Designing a minibinder against a tellurite methyltransferase

A tyrosine on a beta strand offers a partner both an aromatic ring to lean on and a backbone to pair with. It lies in the middle of the site on our target, the tellurite methyltransferase of Neptunomonas. All structures and binding effects described here are computed, and none has been tested by experiment.

Target sequence: MSSVREKWNRRYAEKTGSLASVPAAITQGWQQLKPGSVLDLASGDGGSSLYLAQQGFAVTAVDIAEEGLKRLALSAKEHQLSIRTLQCDLDDVQGLKQLGRYDNIVINRFRPSPLLFACLPDLLTLEGKLMLNSFNLRQHQEKGFSERFCLLQGEYLEVTSNFRVEYYRSLEREGDFMDEYLFTREG

Starting binder: MRVLVFESLRDLVKYLRSRFGRFEAFRGDDEKLHIFRAYSNNKTIYYLAYLIDGKYVAFEFEED

Predicted complex (target, then binder):
Amino acid sequence: MSSVREKWNRRYAEKTGSLASVPAAITQGWQQLKPGSVLDLASGDGGSSLYLAQQGFAVTAVDIAEEGLKRLALSAKEHQLSIRTLQCDLDDVQGLKQLGRYDNIVINRFRPSPLLFACLPDLLTLEGKLMLNSFNLRQHQEKGFSERFCLLQGEYLEVTSNFRVEYYRSLEREGDFMDEYLFTREG
Amino acid sequence: MRVLVFESLRDLVKYLRSRFGRFEAFRGDDEKLHIFRAYSNNKTIYYLAYLIDGKYVAFEFEED
């Protein structure tokens, strides 16, 4: 746990001079989200959170890495945006369940574990949306990204959940190889 | 036209992953219909998969 936190803190610190980039899946897809609240899981230093708050969502950003959240909180205050930050280990699913329910969950550039993925319906309101976008194995093969962070083709179509799949896409965005999902919570 | 039967969506997805370098999925107008679009060697192959009696019955269509 501490080794994982230290690793992620170091990666975010190495990006201290850059604004967090907003994933194209968010800028092009946010209108498919349900109006209201957004839980931004593995938010990093908050590009998606900032963008979605600017579109009128009430955002809660969650990450294990403290430094990115601090920068996000400062940006939110400066721009008077509705963003709450919370440092949390995403493998602590019981802690996540205490956050309540959200109209949307967004996950970008992060590969949720099977345990985390299985709990996501419990964090959504009825007909809530899960938007999940991350690097696929081609990003590992062609760009040298760590394999453990890259999605297998269709891997979230294989799991049993209370989700209706709206789409699964596998594509290239601005030189990155991405897998993108949109789900609606059922029942 | 070829018809394939899978015991689960997981088995269908594993079949597609083993055979194609890339595929996509969409929900059909009927909530029991899953549309898969797979790409191989400049070909596009569609699978229209219906959940029937607990199994996924997939109708395979090639684009040429």

The binder has 64 residues, so every higher number below belongs to the target. Its second strand runs beside the target strand carrying that tyrosine, Tyr168, while its first helix lies over the loop from Gln153 to Glu158. Each round edits the baseline, meaning the best design so far, and is judged against it.

Round 1. The binder's Ala25, in the second strand, pairs with the backbone of Tyr168 and rests against that residue. What does A25L do?

Prediction: Binding is weaker, so alanine stays. Leucine keeps the Tyr168 contacts, but hydrogen bonds from Gly21 to Gln153 and from Arg22 to Ser170 disappear. Its branched shape may disturb how the strand sits.

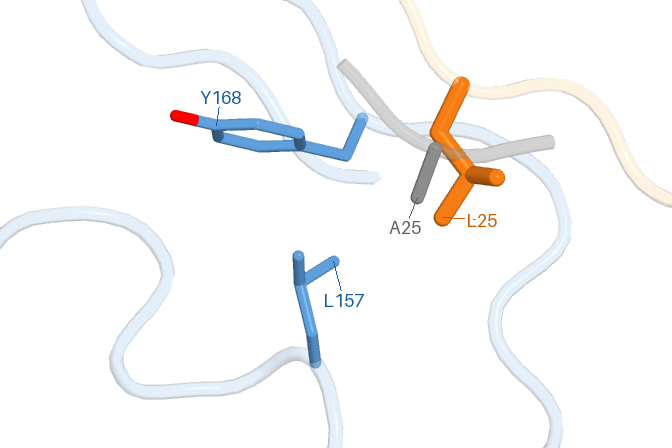
A25L beside target Leu157 and Tyr168, with the old side chain gray, the new one orange and target residues blue. Throughout, dashed lines are the polar contacts of just the one model drawn; the text counts only contacts that most of the models share.

Round 2. In the helix, Arg17 hydrogen-bonds to the Gln153 backbone and forms a salt bridge with Glu158, while loop residue Phe20 grazes Gln153. How does R17Q+F20N fare?

Prediction: It comes out behind. Gln17 hydrogen-bonds to Gln153 and Ser170, and Asn20 to Arg138, but the binder shifts and the salt bridge goes. The new polar contacts apparently do not repay what is lost.

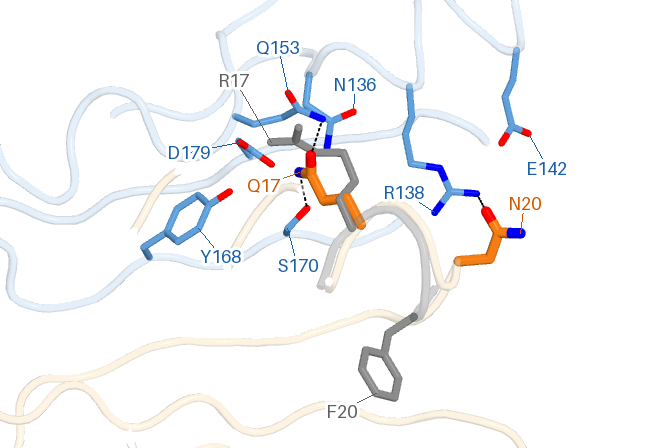
R17Q+F20N near target Arg138, Gln153 and Ser170, with the old binder laid onto the new pose.

Round 3. Ala25 lies against Tyr168. Arg27, in the following loop, touches the like-charged Arg164 and holds Glu166 by backbone pairing and a salt bridge. What comes of A25W+R27I?

Prediction: Modelled binding is far weaker, and the binder has no reliable placement. Tryptophan may crowd the paired strands, or the arginine may be missed; this round cannot separate the two.

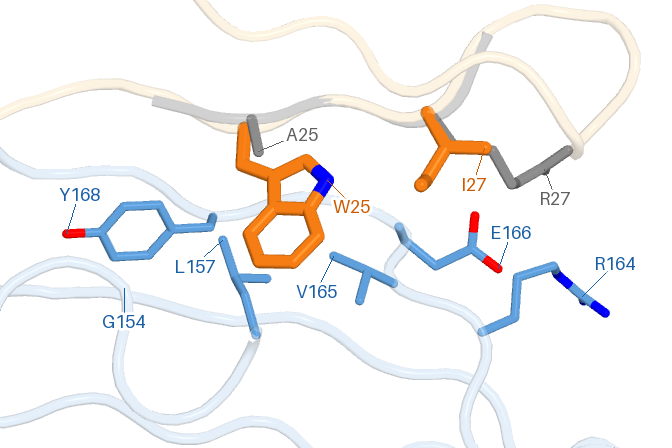
A25W+R27I laid onto the earlier pose, near target Arg164, Glu166 and Tyr168.

Round 4. Along the second strand, Arg22 hydrogen-bonds to the Ser170 backbone, Phe23 contacts Gln153 and Tyr168, and Phe26 meets Tyr167. What about R22N+F23Y+F26Y?

Prediction: This variant falls far behind. Its position on the target is too uncertain for contacts to explain the loss.

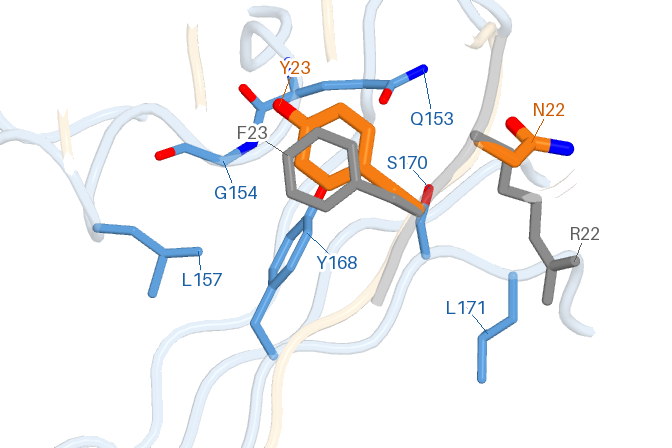
F23Y and R22N laid onto the earlier pose, near target Gln153, Tyr168 and Ser170.

Round 5. Helix residues Arg10 and Arg17 both contact Glu158, and Arg17 and Arg22 bond to the backbones of Gln153 and Ser170, respectively. Where does R10Q+R17A+R22E lead?

Prediction: It comes out ahead and becomes the baseline. The binder shifts, with Gln10 hydrogen-bonding to the Gln153 backbone, Ala17 just reaching Gln153 and Glu22 resting on Leu171. Leu9 takes over Leu157 and Glu158 from Val13, which moves onto Gln153. Shorter side chains may let the helix settle better, though no single edit can be credited.

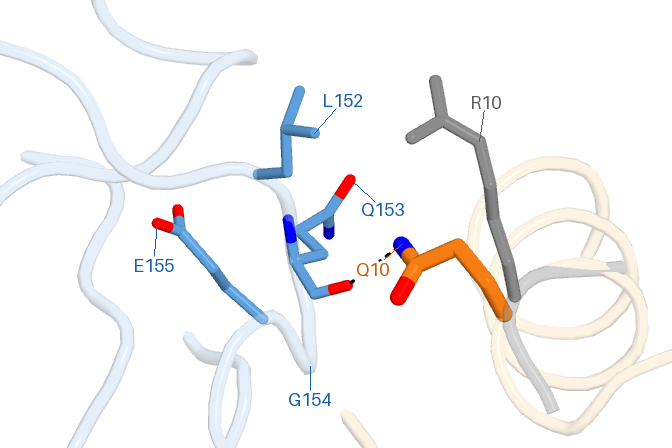
R10Q beside target Leu152 through Glu155, with the old binder laid onto the new pose.

Round 6. Leu9 in the helix now leans on Leu157 and Glu158, and Ala25 still meets Tyr168. Does L9R+A25M change anything?

Prediction: Binding is about the same, and the baseline stands. Arg9 hydrogen-bonds with Leu157 and Glu158, while Met25 reaches Leu157 and Val165 as well as Tyr168. Flexible methionine seems tolerable in this combination, but added contacts need not bring a gain.

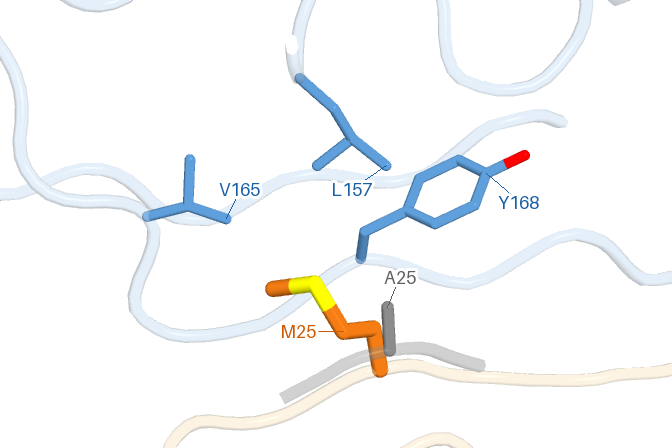
A25M among target Leu157, Val165 and Tyr168.

Round 7. Val13 in the helix touches Gln153, Glu22 touches Leu171, and Phe36 in the third strand touches Leu157. What happens with V13R+E22M+F36V?

Prediction: The edits are expected to diminish binding sharply, and no dependable arrangement emerges. Arginine may be too large beneath the helix, and valine too short to cover Leu157, but neither is tested alone.

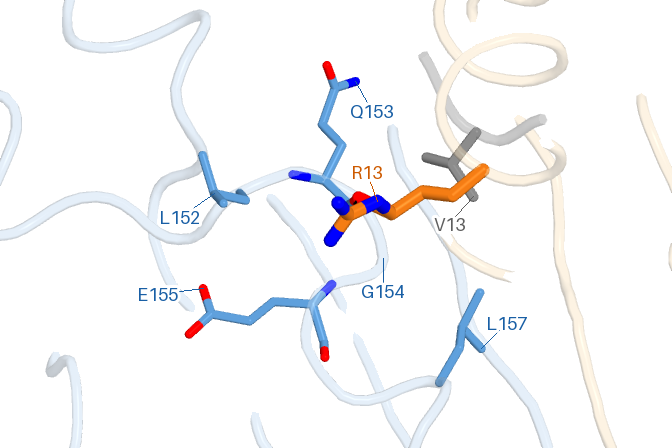
V13R near target Gln153, Gly154 and Leu157.

Round 8. Take Val13 again, resting against Gln153. What does V13A do by itself?

Prediction: Computed binding is stronger, and the edit is kept. Ala13 only brushes Gln153, Gly154, Leu157 and Tyr168, but Gln10 now lies against Gly154 and Glu155, and Ala17 against Gln153. The smaller side chain probably lets the helix sit closer to the target loop.

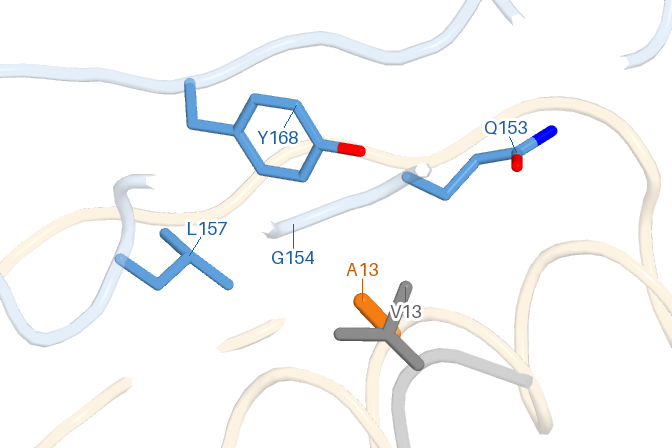
V13A with target Gln153, Gly154, Leu157 and Tyr168.

Round 9. Next along the helix, Lys14 has only a glancing contact with Gln153. Does reversing its charge with K14D matter?

Prediction: The variant comes out behind. Asp14 has the same faint contact and Ala13 gains one with Gln153, so the contacts do not explain it. Aspartate's poor fit to helices, or the acidic target loop nearby, might.

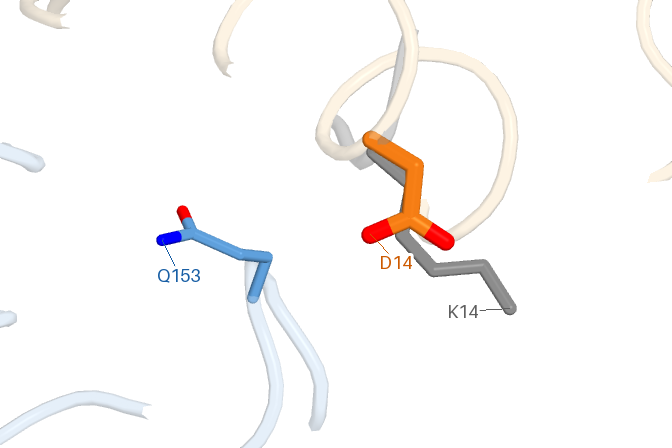
K14D beside target Gln153.

Round 10. Gln10 lies against Gly154 and Glu155, while Val3 and Ile35, in the first and third strands, make no lasting target contact. How does V3I+Q10M+I35V compare?

Prediction: It is roughly level and is not adopted. Met10 contacts Leu152 and Glu155, and the other two remain off the interface. One set of loop contacts seems to substitute for another.

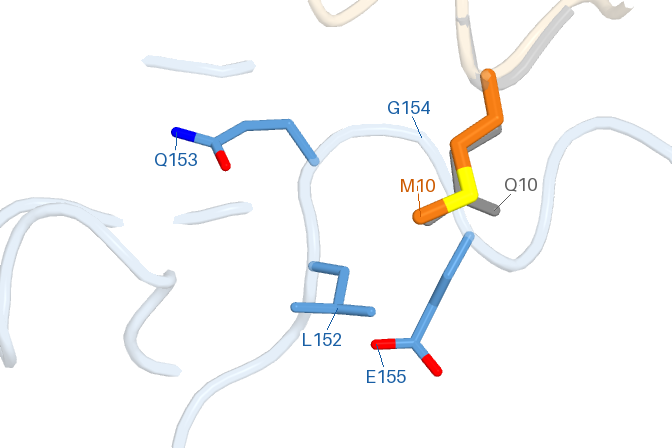
Q10M beside target Leu152 through Glu155.

Round 11. Glu7, in a binder loop, has no consistent partner on the target. What follows from shortening it with E7D?

Prediction: Binding is essentially unchanged, so Glu7 remains. Asp7 finds no partner either, and keeping the charge presumably leaves the target little to notice.

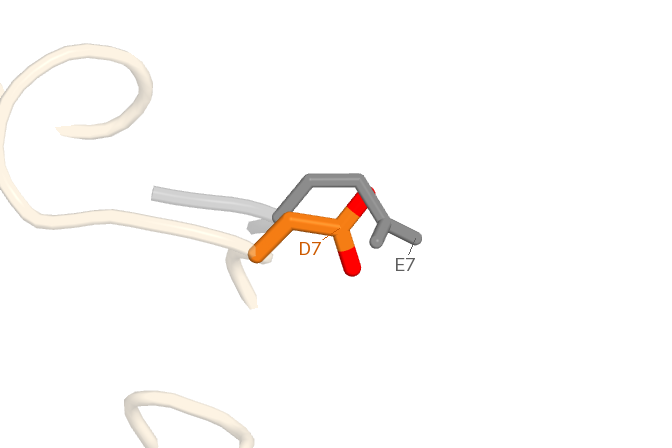
E7D, with no target residue close enough to draw.

Round 12. Gly21, in the loop before the second strand, lightly brushes Arg138 and Ser170. What if G21L gives it a side chain?

Prediction: The edit is expected to boost binding and joins the baseline. Leu21 lies against Arg138, which also gains a hydrogen bond with the Ala17 backbone. Arginine has a hydrocarbon stem that plausibly suits leucine. Meanwhile, Glu22 loses a hydrogen bond to the Glu172 backbone but escapes that residue's like charge.

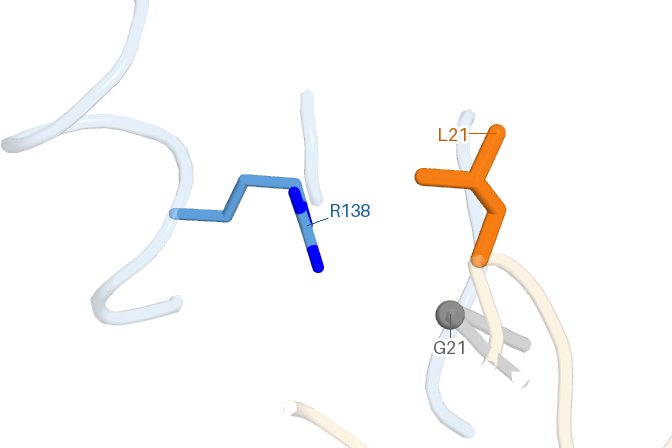
G21L beside target Arg138.

Round 13. By now loop residue Arg27 scarcely reaches Val165 and Glu166, while Phe36 rests on Leu157. What should we expect of R27P+F36W?

Prediction: Binding is stronger, and both edits carry forward. Pro27 sits against Glu166, and Trp36 spans Leu157 and Tyr168. Ala13 also closes on Tyr168, Phe26 on Tyr167 and Glu31 on Arg164, although the helix gives up contacts with Glu155 and Glu158. The larger ring may fill a gap while proline steadies the loop.

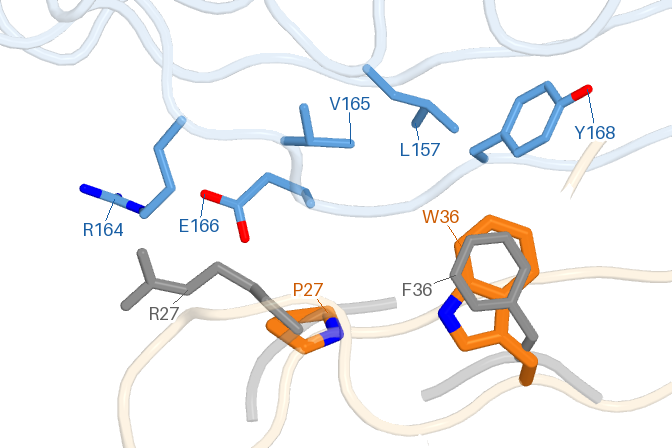
R27P+F36W near target Leu157, Glu166 and Tyr168.

Round 14. In the second strand, Phe23 touches Tyr168 and pairs with the Ser170 backbone, Glu24 forms a salt bridge with Arg169, and Ala25 pairs with Tyr168. How does F23M+E24D+A25I do?

Prediction: It comes out far behind. Backbone pairing survives and Ile25 adds contact with Tyr167, but Asp24 touches Arg169 without the salt bridge. Gln10 loses its bond to Gln153, Ala13 leaves Tyr168, and Glu31 loosens from Arg164. A shorter acid, a missing ring and a branched side chain could each contribute.

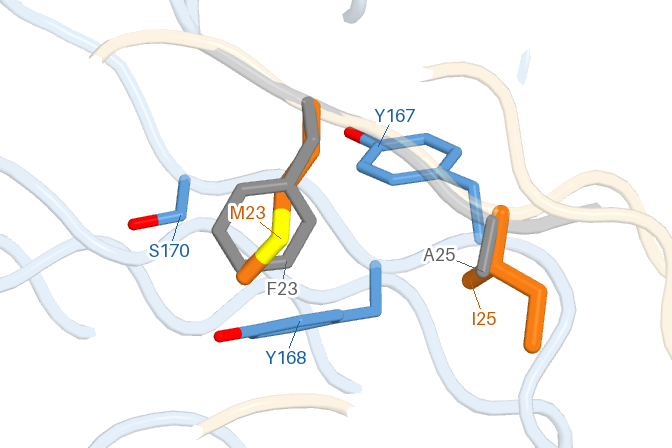
F23M and A25I with target Tyr167, Tyr168 and Ser170.

Round 15. From the third strand, Trp36 covers Leu157 and Tyr168. What is the effect of W36M?

Prediction: Modelled binding is weaker, so tryptophan stays. Met36 hardly reaches Leu157, and the packing that Ala13, Phe26 and Glu31 gained in round 13 disappears even though Pro27 remains. This suggests that the broad ring supports that arrangement.

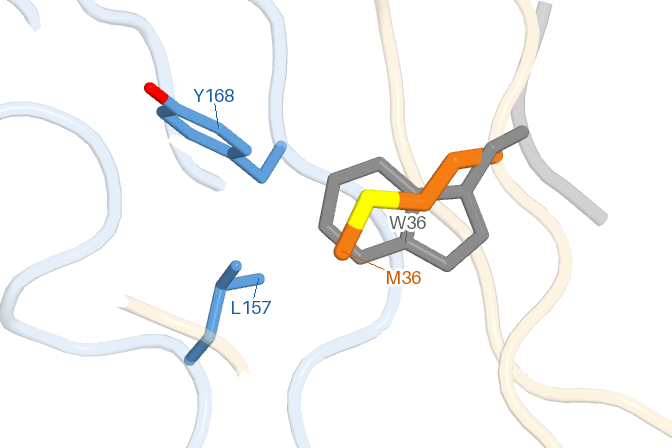
W36M beside target Leu157 and Tyr168.

Round 16. Glu24 forms a salt bridge with Arg169, as loop residue Glu31 does with Arg164, and Ala25 pairs with Tyr168. What results from E24K+A25S+E31R?

Prediction: Binding is much weaker, and the binder sits differently. Ser25 bonds to the backbones of Val165 and Glu166, Lys24 skims Glu166 and Tyr167, and Arg31 has no stable contact. Positive charges facing the target's arginines may help drive the strand out of register.

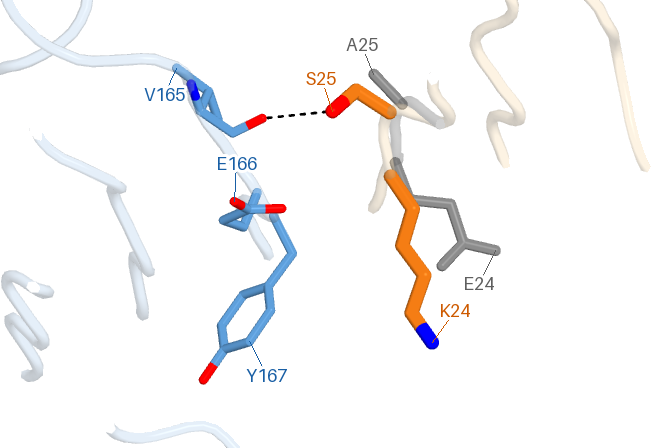
E24K and A25S near target Val165, Glu166 and Tyr167, with the old binder laid onto the new pose.

Round 17. Glu31 pairs its charge with Arg164 but also lies near the negative Glu186. How does E31L turn out?

Prediction: There is no clear difference, and Glu31 is retained. Leu31 still rests on Arg164, while Ala25 loses its packing against Tyr168. Removing an attraction and a repulsion together may roughly cancel.

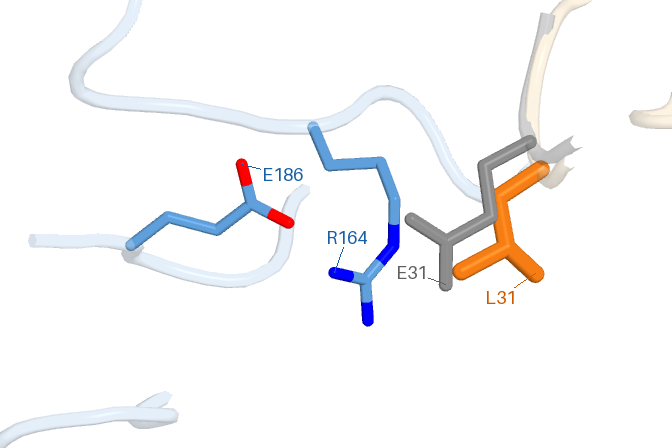
E31L with target Arg164 and Glu186.

Round 18. Loop residue Leu21 lies against Arg138. What does an aromatic ring do there, in L21Y?

Prediction: The two designs are about even, so leucine stays. Tyr21 keeps Arg138, reaches Phe177 and hydrogen-bonds to Glu142. Covering Arg138 may be most of what this position offers.

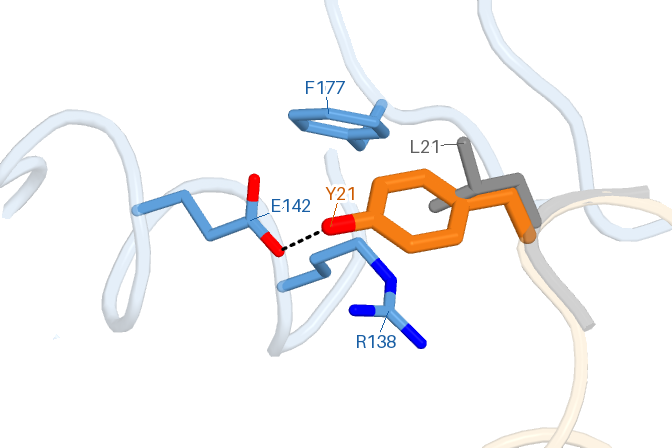
L21Y with target Arg138, Glu142 and Phe177.

The best design overall is the one from round 13, carrying R10Q+V13A+R17A+G21L+R22E+R27P+F36W. Its predicted binding is far stronger than that of the starting binder, and its interface is modelled with confidence.

Final sequence: MRVLVFESLQDLAKYLASRFLEFEAFPGDDEKLHIWRAYSNNKTIYYLAYLIDGKYVAFEFEED

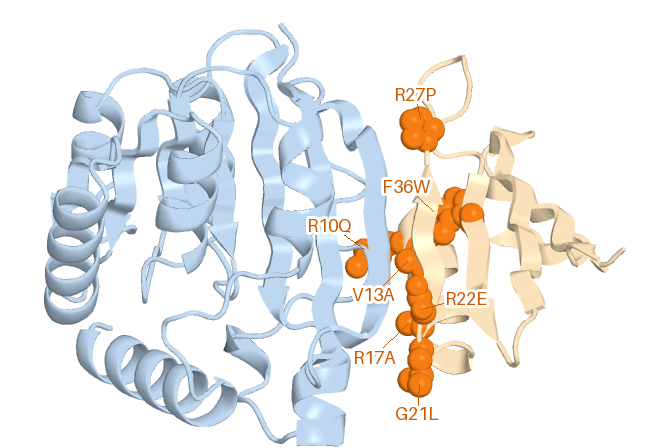
The final complex, with the target pale blue, the binder pale orange and side chains that differ from the start as orange spheres.

What, then, does this target want? The predictions favor a binder strand paired with the target's, Phe23 with Ser170 and Ala25 with Tyr168. Those two residues join Ala13 and Trp36 in a nonpolar cluster around Tyr168. Single edits give the clearest guidance: a small side chain at binder position 13, a large aromatic at 36 that also covers Leu157, and leucine or tyrosine at 21 to lie against Arg138.

Around that core, the favored design has Gln10 bonding to the Gln153 backbone, a small Ala17, Pro27 against Glu166 and Glu24 reaching Arg169, though the evidence for these comes from combined edits. Position 31 can meet Arg164 with either glutamate or leucine.

The predictions argue against aspartate at 14, methionine at 36 and leucine at 25, where no variant improves on alanine. Less directly, they discourage positive charge at 13 or opposite the target's arginines, and changing several residues of the paired strand at once.